The surface this nanobody covers takes in the edge of a strand and one face of a helix, with hydrophobic and charged side chains close together. The target is a YgiT-type zinc finger domain protein from Pseudomonadota. Every structure and outcome here is a prediction, with no measured affinity behind it.

Target: MQKCEICGGREFRQEEVDDVFRVGSRYVLVEHIPATVCVQCGERSFDAATAESLRKRLNEGEQRSARKVELEVFAY

Starting nanobody: QVQLVESGGGLVQAGGSLRLSCAASGSFFVFGTMGWYRQAPGKERELVAAISSDGDTKYADSVKGRFTISRDNAKNTVYLQMNSLKPEDTAVYYCNFELDILSVRRGGPTNYWGKGTPVTVSS

Structure prediction before any mutation:
Amino acid sequence: MQKCEICGGREFRQEEVDDVFRVGSRYVLVEHIPATVCVQCGERSFDAATAESLRKRLNEGEQRSARKVELEVFAY
Amino acid sequence: QVQLVESGGGLVQAGGSLRLSCAASGSFFVFGTMGWYRQAPGKERELVAAISSDGDTKYADSVKGRFTISRDNAKNTVYLQMNSLKPEDTAVYYCNFELDILSVRRGGPTNYWGKGTPVTVSS
């Protein structure tokens, strides 16, 4: 029985999502990640293959073909 | 959300072996470091062994050469093989999971603990 881990909802969409991951001192934007998204609360989950692919790519460090973006940093 | 369930503890004679398991639930298991900590009565909890999301391992000096940590990402499980056990290894052993790769969109805890599994090594 599939239920959202956060809100208990039972309806999901399959879509591609973008996310920013923090790995040590690095921030990495990953675009177009296949995800299951809870219709009720928007919680996203990745299947095992997607999660493993993300882990491997994020732990490899800087990607040669990746473009870079700048982020402003300021204290609140 | 990650839940951790330890198993494999018990009573064993000095010189013997035990294998602890910790099964993790949730979709983020591969994004973190799994570890084993132990706490003997009257002592502080101490790191025994850890294995990162990359597979890098770290051991307390007192267990090097005797204990081996490993992980099976397909089963969301970490193992601690404990050989050549000594009475001073007697403790409650706790599984720990700490996220190494954090989605900035995800809230909630980044550090999780199991309830522990007791290990007693008799002389």
């Amino acid at each position: 029985m599939q239920k959202c881990e956060i809100c208990g909802g039972r309806e999901f969409r399959q879509e591609e999502v973008d996310d920013v991951f923090r790995v040590g001192s690095r921030y990495v934007l990953v675009e177009h990640i296949p995800a299951t998204v809870c219709v009720q609360c928007g919680e996203r989950s990745f299947d095992a293959a997607t999660a493993e692919s993300l882990r491997k790519r994020l732990n490899e460090g800087e990607q040669r073909s990746a473009r870079k973006v700048e982020l402003e940093v300021f204290a609140y | 959300q990650v839940q951790l369930v330890e198993s494999g503890g018990g009573l064993v004679q000095a010189g013997g072996s035990l294998r602890l398991s910790c099964a993790a639930s949730g979709s983020f298991f591969v994004f973190g470091t799994m570890g084993w900590y132990r706490q003997a009565p009257g002592k502080e909890r101490e790191l025994v062994a850890a294995i990162s999301s990359d597979g890098d391992t770290k051991y307390a000096d007192s267990v090097k050469g005797r204990f081996t940590i490993s992980r099976d990402n397909a089963k969301n499980t970490v193992y601690l093989q404990m050989n050549s056990l000594k009475p001073e290894d007697t403790a409650v052993y706790y599984c720990n999971f700490e996220l190494d790769i954090l989605s900035v969109r995800r809230g909630g805890p980044t550090n999780y603990w199991g309830k522990g599994t007791p290990v007693t090594v008799s002389s």

Numbering runs sequentially along each chain rather than following an antibody scheme. At the start, the binder's CDR1 and CDR2 meet the target's helix, while CDR3 runs along the strand. A script picks the edits, always to the binder, and each design is compared with the best so far, which I call the template.

We begin with R105Y and G107A in CDR3. R105 lies against the target's D19 and R44, close to R44's positive charge, and G107 has no steady contact. Here's my read on the pair: probably a gain in predicted affinity, so this becomes the template. Y105 keeps both neighbors, and A107 grazes the target's I6 and E43. Binder R106 gains a salt bridge to E43, while binder D54 loses its salt bridge to R55 and hydrogen bond to N59. Relief of charge repulsion is a plausible reason, though neither edit is tested alone.

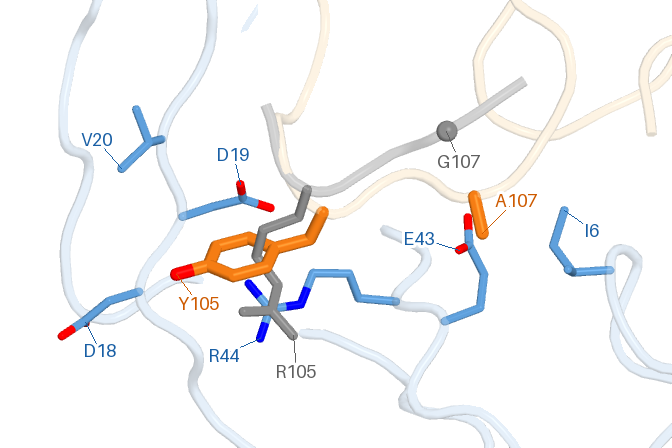
R105Y and G107A near target D19, E43 and R44, with old side chains gray, new ones orange and target residues blue. These views use one predicted model apiece and draw its polar contacts as dashes; a bond that most other predictions lack is treated as absent in the text.

Next are L102W and G108I. L102 makes a backbone-to-backbone hydrogen bond with the target's R22, and G108 brushes I6. In terms of predicted binding, this is a step backward from the template. W102 keeps the backbone bond but adds no contact, and I108 loses touch with I6. Small gains appear elsewhere, so the contacts don't really explain the loss.

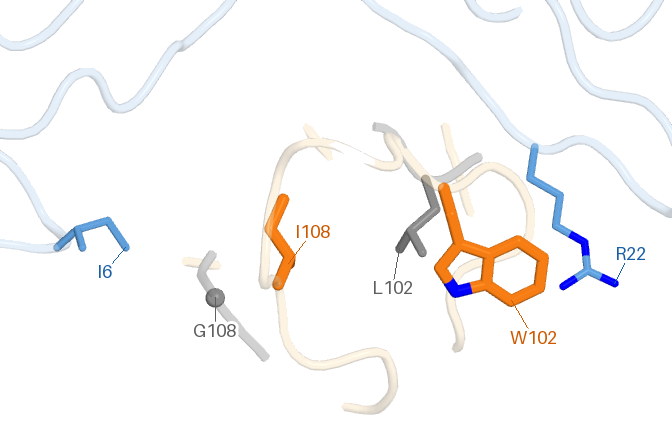
L102W and G108I with target R22 and I6.

I101F and S103V alter the middle of the interface. I101 nestles among the target's F21, V23, R55 and L58, while S103 hydrogen-bonds to D19 and rests on F21. Quick pass on these two: they seem to hurt predicted binding badly. The model cannot place the binder reliably. A rigid ring may crowd the site at 101, and valine has no hydroxyl to offer D19.

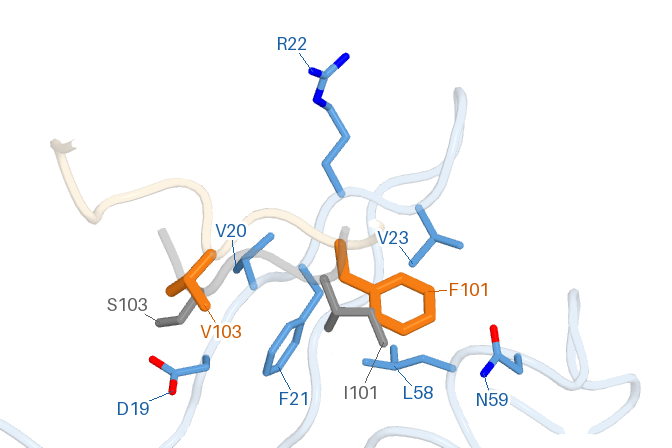
I101F and S103V with target D19, F21, V23 and L58.

G26Y comes with L102V. G26, in CDR1, only skims the target's E5, and L102 has its backbone bond to R22. This design is predicted to be affinity-enhancing, and both edits carry forward. Y26 leans on E5, binder S27 gains backbone and side-chain hydrogen bonds to E5, and binder F28 reaches S45. V102 retains the R22 bond. CDR1 may be better seated, and valine's preference for strands may also help.

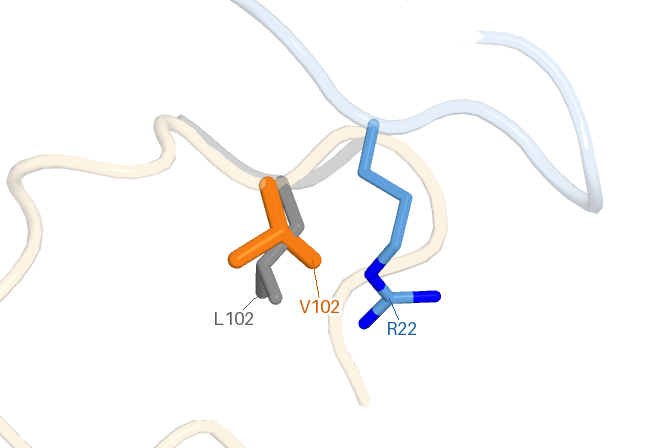
L102V beside target R22.

Now take V30I with S103V. V30 sits on the target's helix at A51 and R55, and S103 is the hydrogen-bond partner of D19. After these edits, the binder likely binds much more loosely in the model. I30 additionally reaches E52, and V103 stays on F21 but loses the D19 bond. Binder Y26 and F28 also slip off E5 and S45. With S103V in both large losses so far, I suspect the missing hydroxyl, without being able to isolate it.

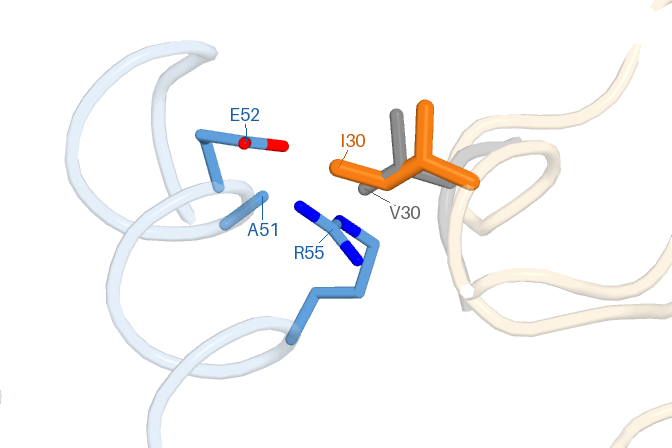
V30I with target A51, E52 and R55.

F31S and I101V both shrink a side chain. F31 covers the target's A51, L54 and R55, and I101 contacts F21, V23, R55 and L58. My read: probably a large loss in predicted affinity. No dependable bound arrangement emerges. Both edits remove nonpolar bulk facing the helix, which could leave the center of the interface underfilled.

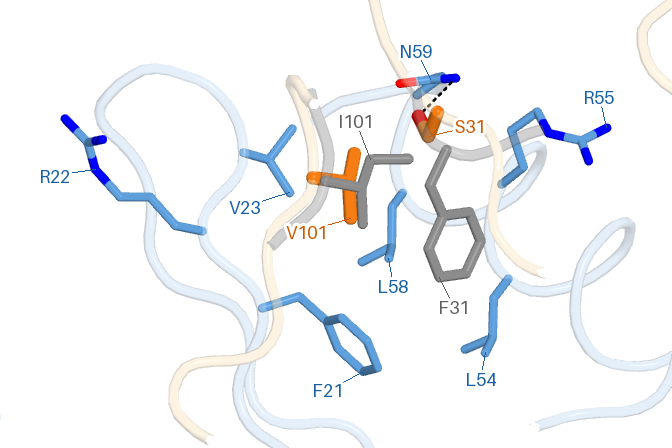
I101V and F31S with target F21, V23, L54, R55 and L58.

D54G and D100N each remove a negative charge. D54, in CDR2, rests on the target's N59, and D100 lightly touches R22, V23 and G24. For modelled binding, the pair is a step down from the template. G54 gives up N59 and merely brushes R55, while N100 keeps the same faint contacts. Glycine may cost CDR2 both a contact and some rigidity.

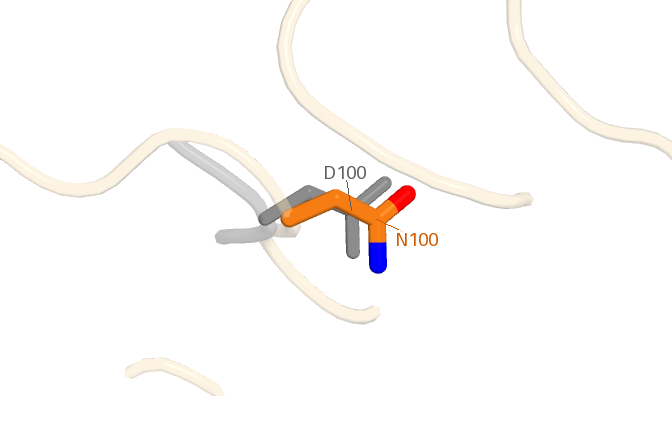
D100N, with no target residue near enough to be drawn.

Then come D100F and R106V. D100 is at the fringe of the target's R22, V23 and G24, and R106 forms a salt bridge with E43. At a quick pass, they seem to hurt computed binding severely. The binder has no convincing placement. Valine cannot make that salt bridge, and a large ring at 100 might reshape CDR3, so either could be responsible.

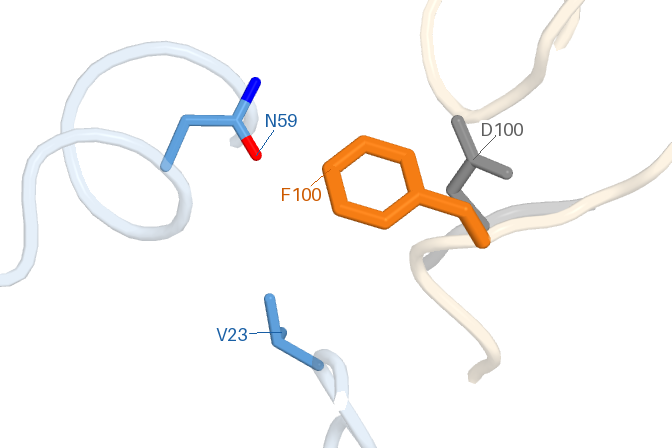
D100F with target V23 and N59.

Y26H is paired with S53Q. Y26 lies against the target's E5. S53 contacts R55, bonds to it through the backbone, and hydrogen-bonds to N59. The design comes out as affinity-preserving in the prediction, and the template stays. Q53 reproduces the serine's interactions. H26 just grazes S45, and binder S27 trades its E5 bonds for a bond to the F46 backbone and contact with A48. Binder F28 leaves S45, while N73 gains a bond to target E52. The gains and losses appear to cancel.

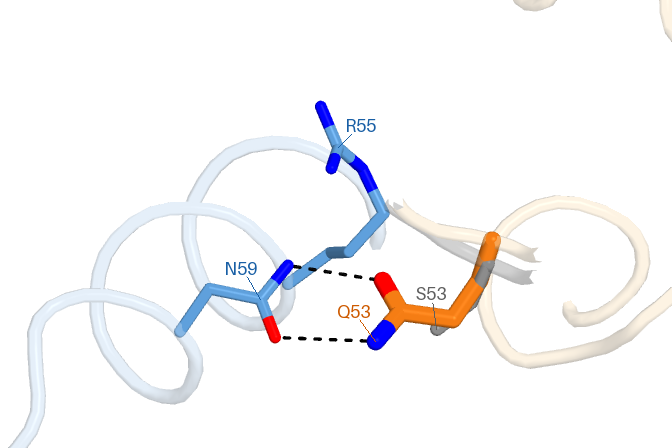
S53Q with target R55 and N59.

Y26R and V30W are both in CDR1, where Y26 contacts the target's E5 and V30 contacts A51 and R55. With these edits, the binder is expected to bind more loosely. R26 makes a salt bridge to E5, and W30 lies across A48, A51 and E52 but misses R55. Binder S27 loses its backbone bond to E5, and F28 leaves S45 and F46. The new salt bridge apparently cannot pay for a displaced loop.

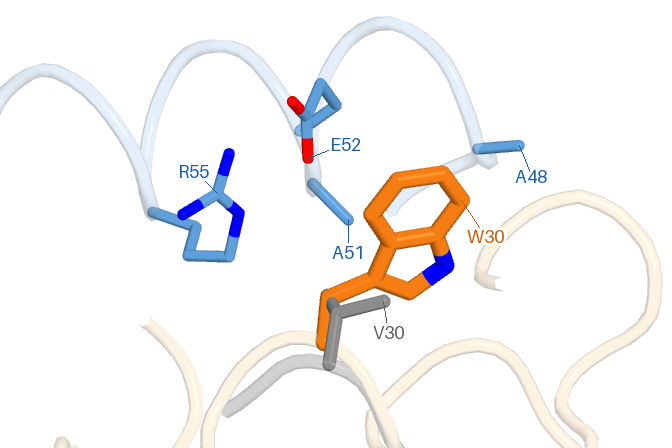
V30W with target A48, A51, E52 and R55.

Consider F28T with A107K. F28 rests on the target's S45 and F46, and A107 has only a glancing contact with E43. I read this as a probable gain in predicted affinity, and it becomes the template. T28 only brushes F46, but K107 lies against C41 and makes a backbone hydrogen bond to E43. The new contacts point toward lysine, whose charge should also suit this acidic neighborhood, though threonine may contribute.

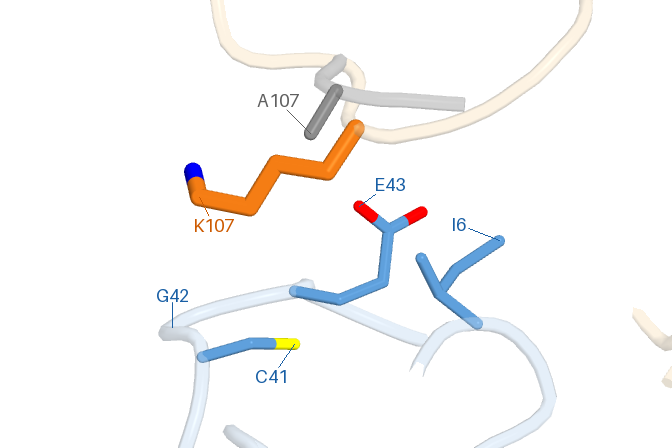
A107K with target C41, G42 and E43.

V102Y, V104M and Y105Q rework CDR3 along the strand. V102 and V104 pair backbones with the target's R22 and V20, respectively. V104 also contacts V20 and Y27, and Y105 lies on D19 and R44. In terms of predicted binding, this is a long step backward. Both backbone bonds survive, Y102 adds a hydrogen bond to R22, and M104 reaches R22 too. Q105 bonds to D19 but leaves R44. Losing the ring at 105 or the strand-friendly valines may matter, but the contacts alone don't account for so large a drop.

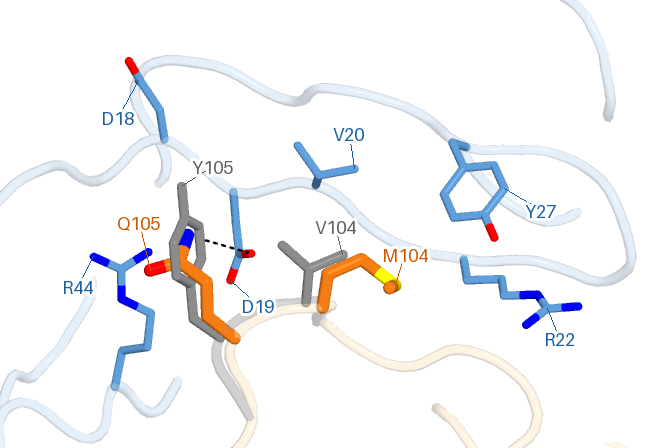
V104M and Y105Q with target D19, V20, R22, Y27 and R44.

Next up are I101E and K107N. I101 occupies the site lined by the target's F21, V23, R55 and L58, and K107 engages C41 and E43. On a quick look, they seem to hurt modelled binding a great deal. No trustworthy complex results. Burying a carboxylate among hydrophobic side chains is probably costly even with R55 nearby, and asparagine lacks lysine's reach and charge.

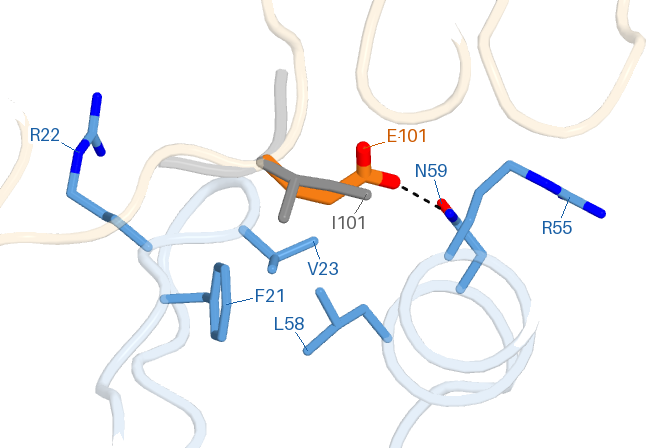
I101E with target F21, V23, R55 and L58.

Y26N goes with D54Y. Y26 contacts the target's E5, and in the current template D54 touches N59 and again has a salt bridge to R55. The prediction marks this design as affinity-lowering. N26 hydrogen-bonds to E5, and Y54 keeps N59 without the salt bridge. Farther away, binder K107 replaces R106 as the salt-bridge partner of E43, losing its own backbone bond and its contact with C41. That rearrangement may be part of the cost.

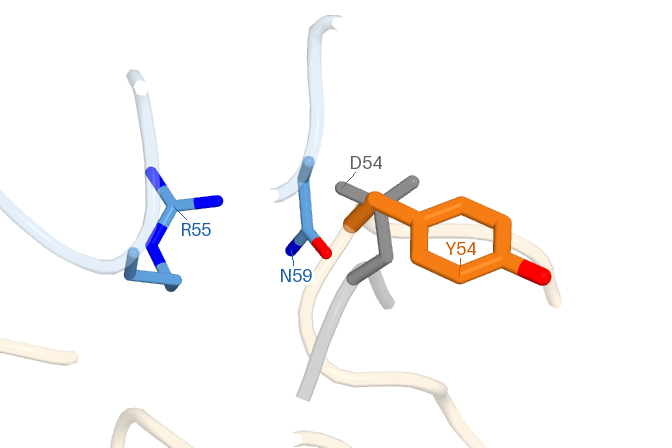
D54Y with target R55 and N59.

F31I, S103D and K107I span two loops. F31 now contacts the target's F46 as well as A51, L54 and R55. S103 bonds to D19, and K107 meets C41 and E43. After all three edits, the binder likely binds far more weakly in the model, which finds no reliable way to seat it. Aspartate at 103 would face the like-charged D19, and isoleucine offers neither the flat ring at 31 nor the charge at 107.

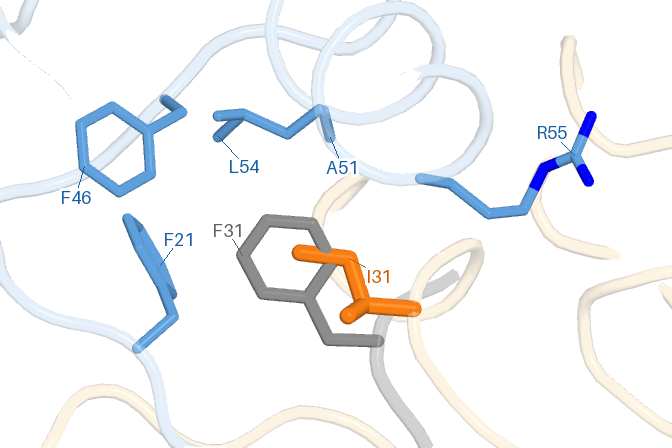
F31I with target F46, A51, L54 and R55.

F31T, V102A and Y105A all trim side chains. F31 spans the target's F46 and helix, V102 has the backbone bond to R22, and Y105 covers D19 and R44. Here's my read: probably a steep loss in predicted affinity. The binder's position becomes too uncertain to assign contacts. Removing two aromatic rings likely strips away too much buried surface.

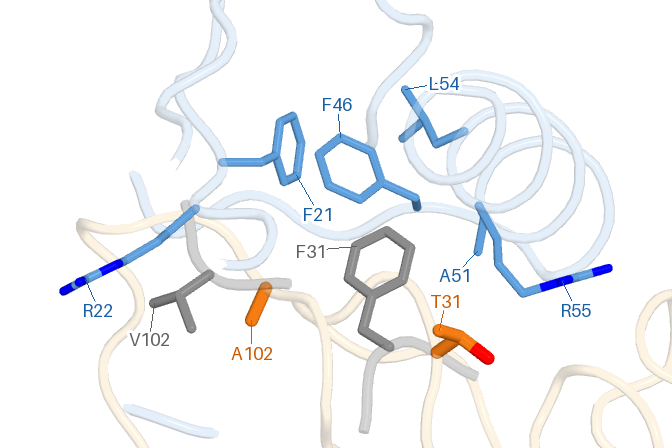
F31T and V102A with target R22, F46, L54 and R55.

Y26L, D54S and I101L put one edit in each CDR. Y26 contacts the target's E5, D54 engages R55 and N59, and I101 sits among F21, V23, R55 and L58. For predicted binding, this is an improvement over the template, and all three carry forward. L101 keeps V23, R55 and L58 and exchanges F21 for N59. L26 only skims E5, S54 keeps N59 without the salt bridge, and binder S53 no longer presses against R55. Leucine may fit the helix side better, but the contacts don't clearly explain the gain. They do suggest that the salt bridge from 54 is dispensable.

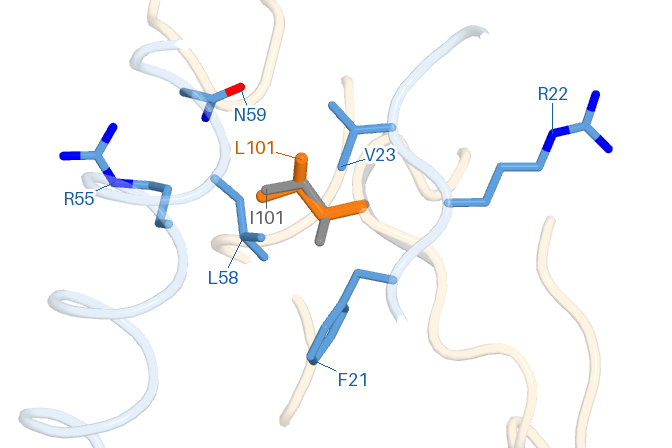
I101L with target F21, V23, R55, L58 and N59.

S53K and S54R are neighbors in CDR2. S53 hydrogen-bonds to the target's R55 and N59, and S54 rests on N59. Quick pass: they seem to hurt predicted binding sharply. The model settles on no credible complex. Two long, positive side chains would approach the target's R55 and K56, so repulsion and crowding are reasonable suspects.

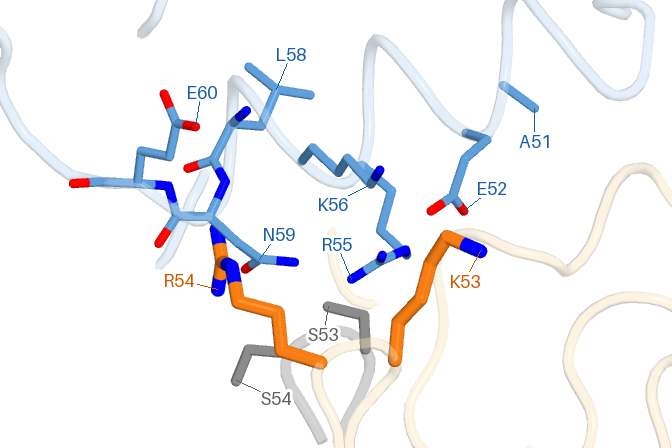
S53K and S54R laid onto the template's pose, with target E52, R55, K56 and N59.

The best design overall is the one completed by Y26L, D54S and I101L. It differs from the start by G26L, F28T, D54S, I101L, L102V, R105Y and G107K, and is predicted to bind far better, with a confidently modelled interface.

Final nanobody: QVQLVESGGGLVQAGGSLRLSCAASLSTFVFGTMGWYRQAPGKERELVAAISSSGDTKYADSVKGRFTISRDNAKNTVYLQMNSLKPEDTAVYYCNFELDLVSVYRKGPTNYWGKGTPVTVSS

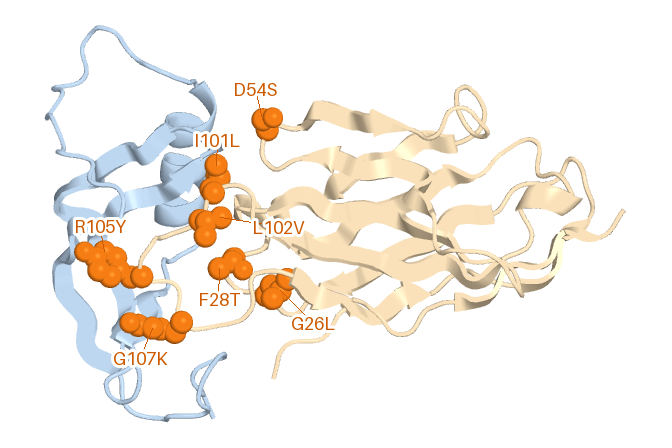
The whole final complex, with the target pale blue, the binder pale orange and side chains that differ from the start as orange spheres.

So what does this target want? Since edits always come in groups, each preference is an inference. Against the helix, the predictions favor a compact valine at binder position 30, phenylalanine at 31, and leucine or isoleucine at 101. Along the strand, they favor valines at 102 and 104, whose backbones pair with the target's R22 and V20, a serine at 103 for D19, and tyrosine at 105 over D19 and R44.

At the edges, they favor positive side chains at binder 106 and 107 near the target's E43, serine or glutamine at 53 and a small polar residue at 54 near N59, and a CDR1 that lets S27 bond to E5. They argue against replacing F31, losing the hydroxyl at 103, putting a ring or a charge at 101, adding bulky aromatics at 30 or 102, and bringing positive charge from CDR2 toward the target's R55.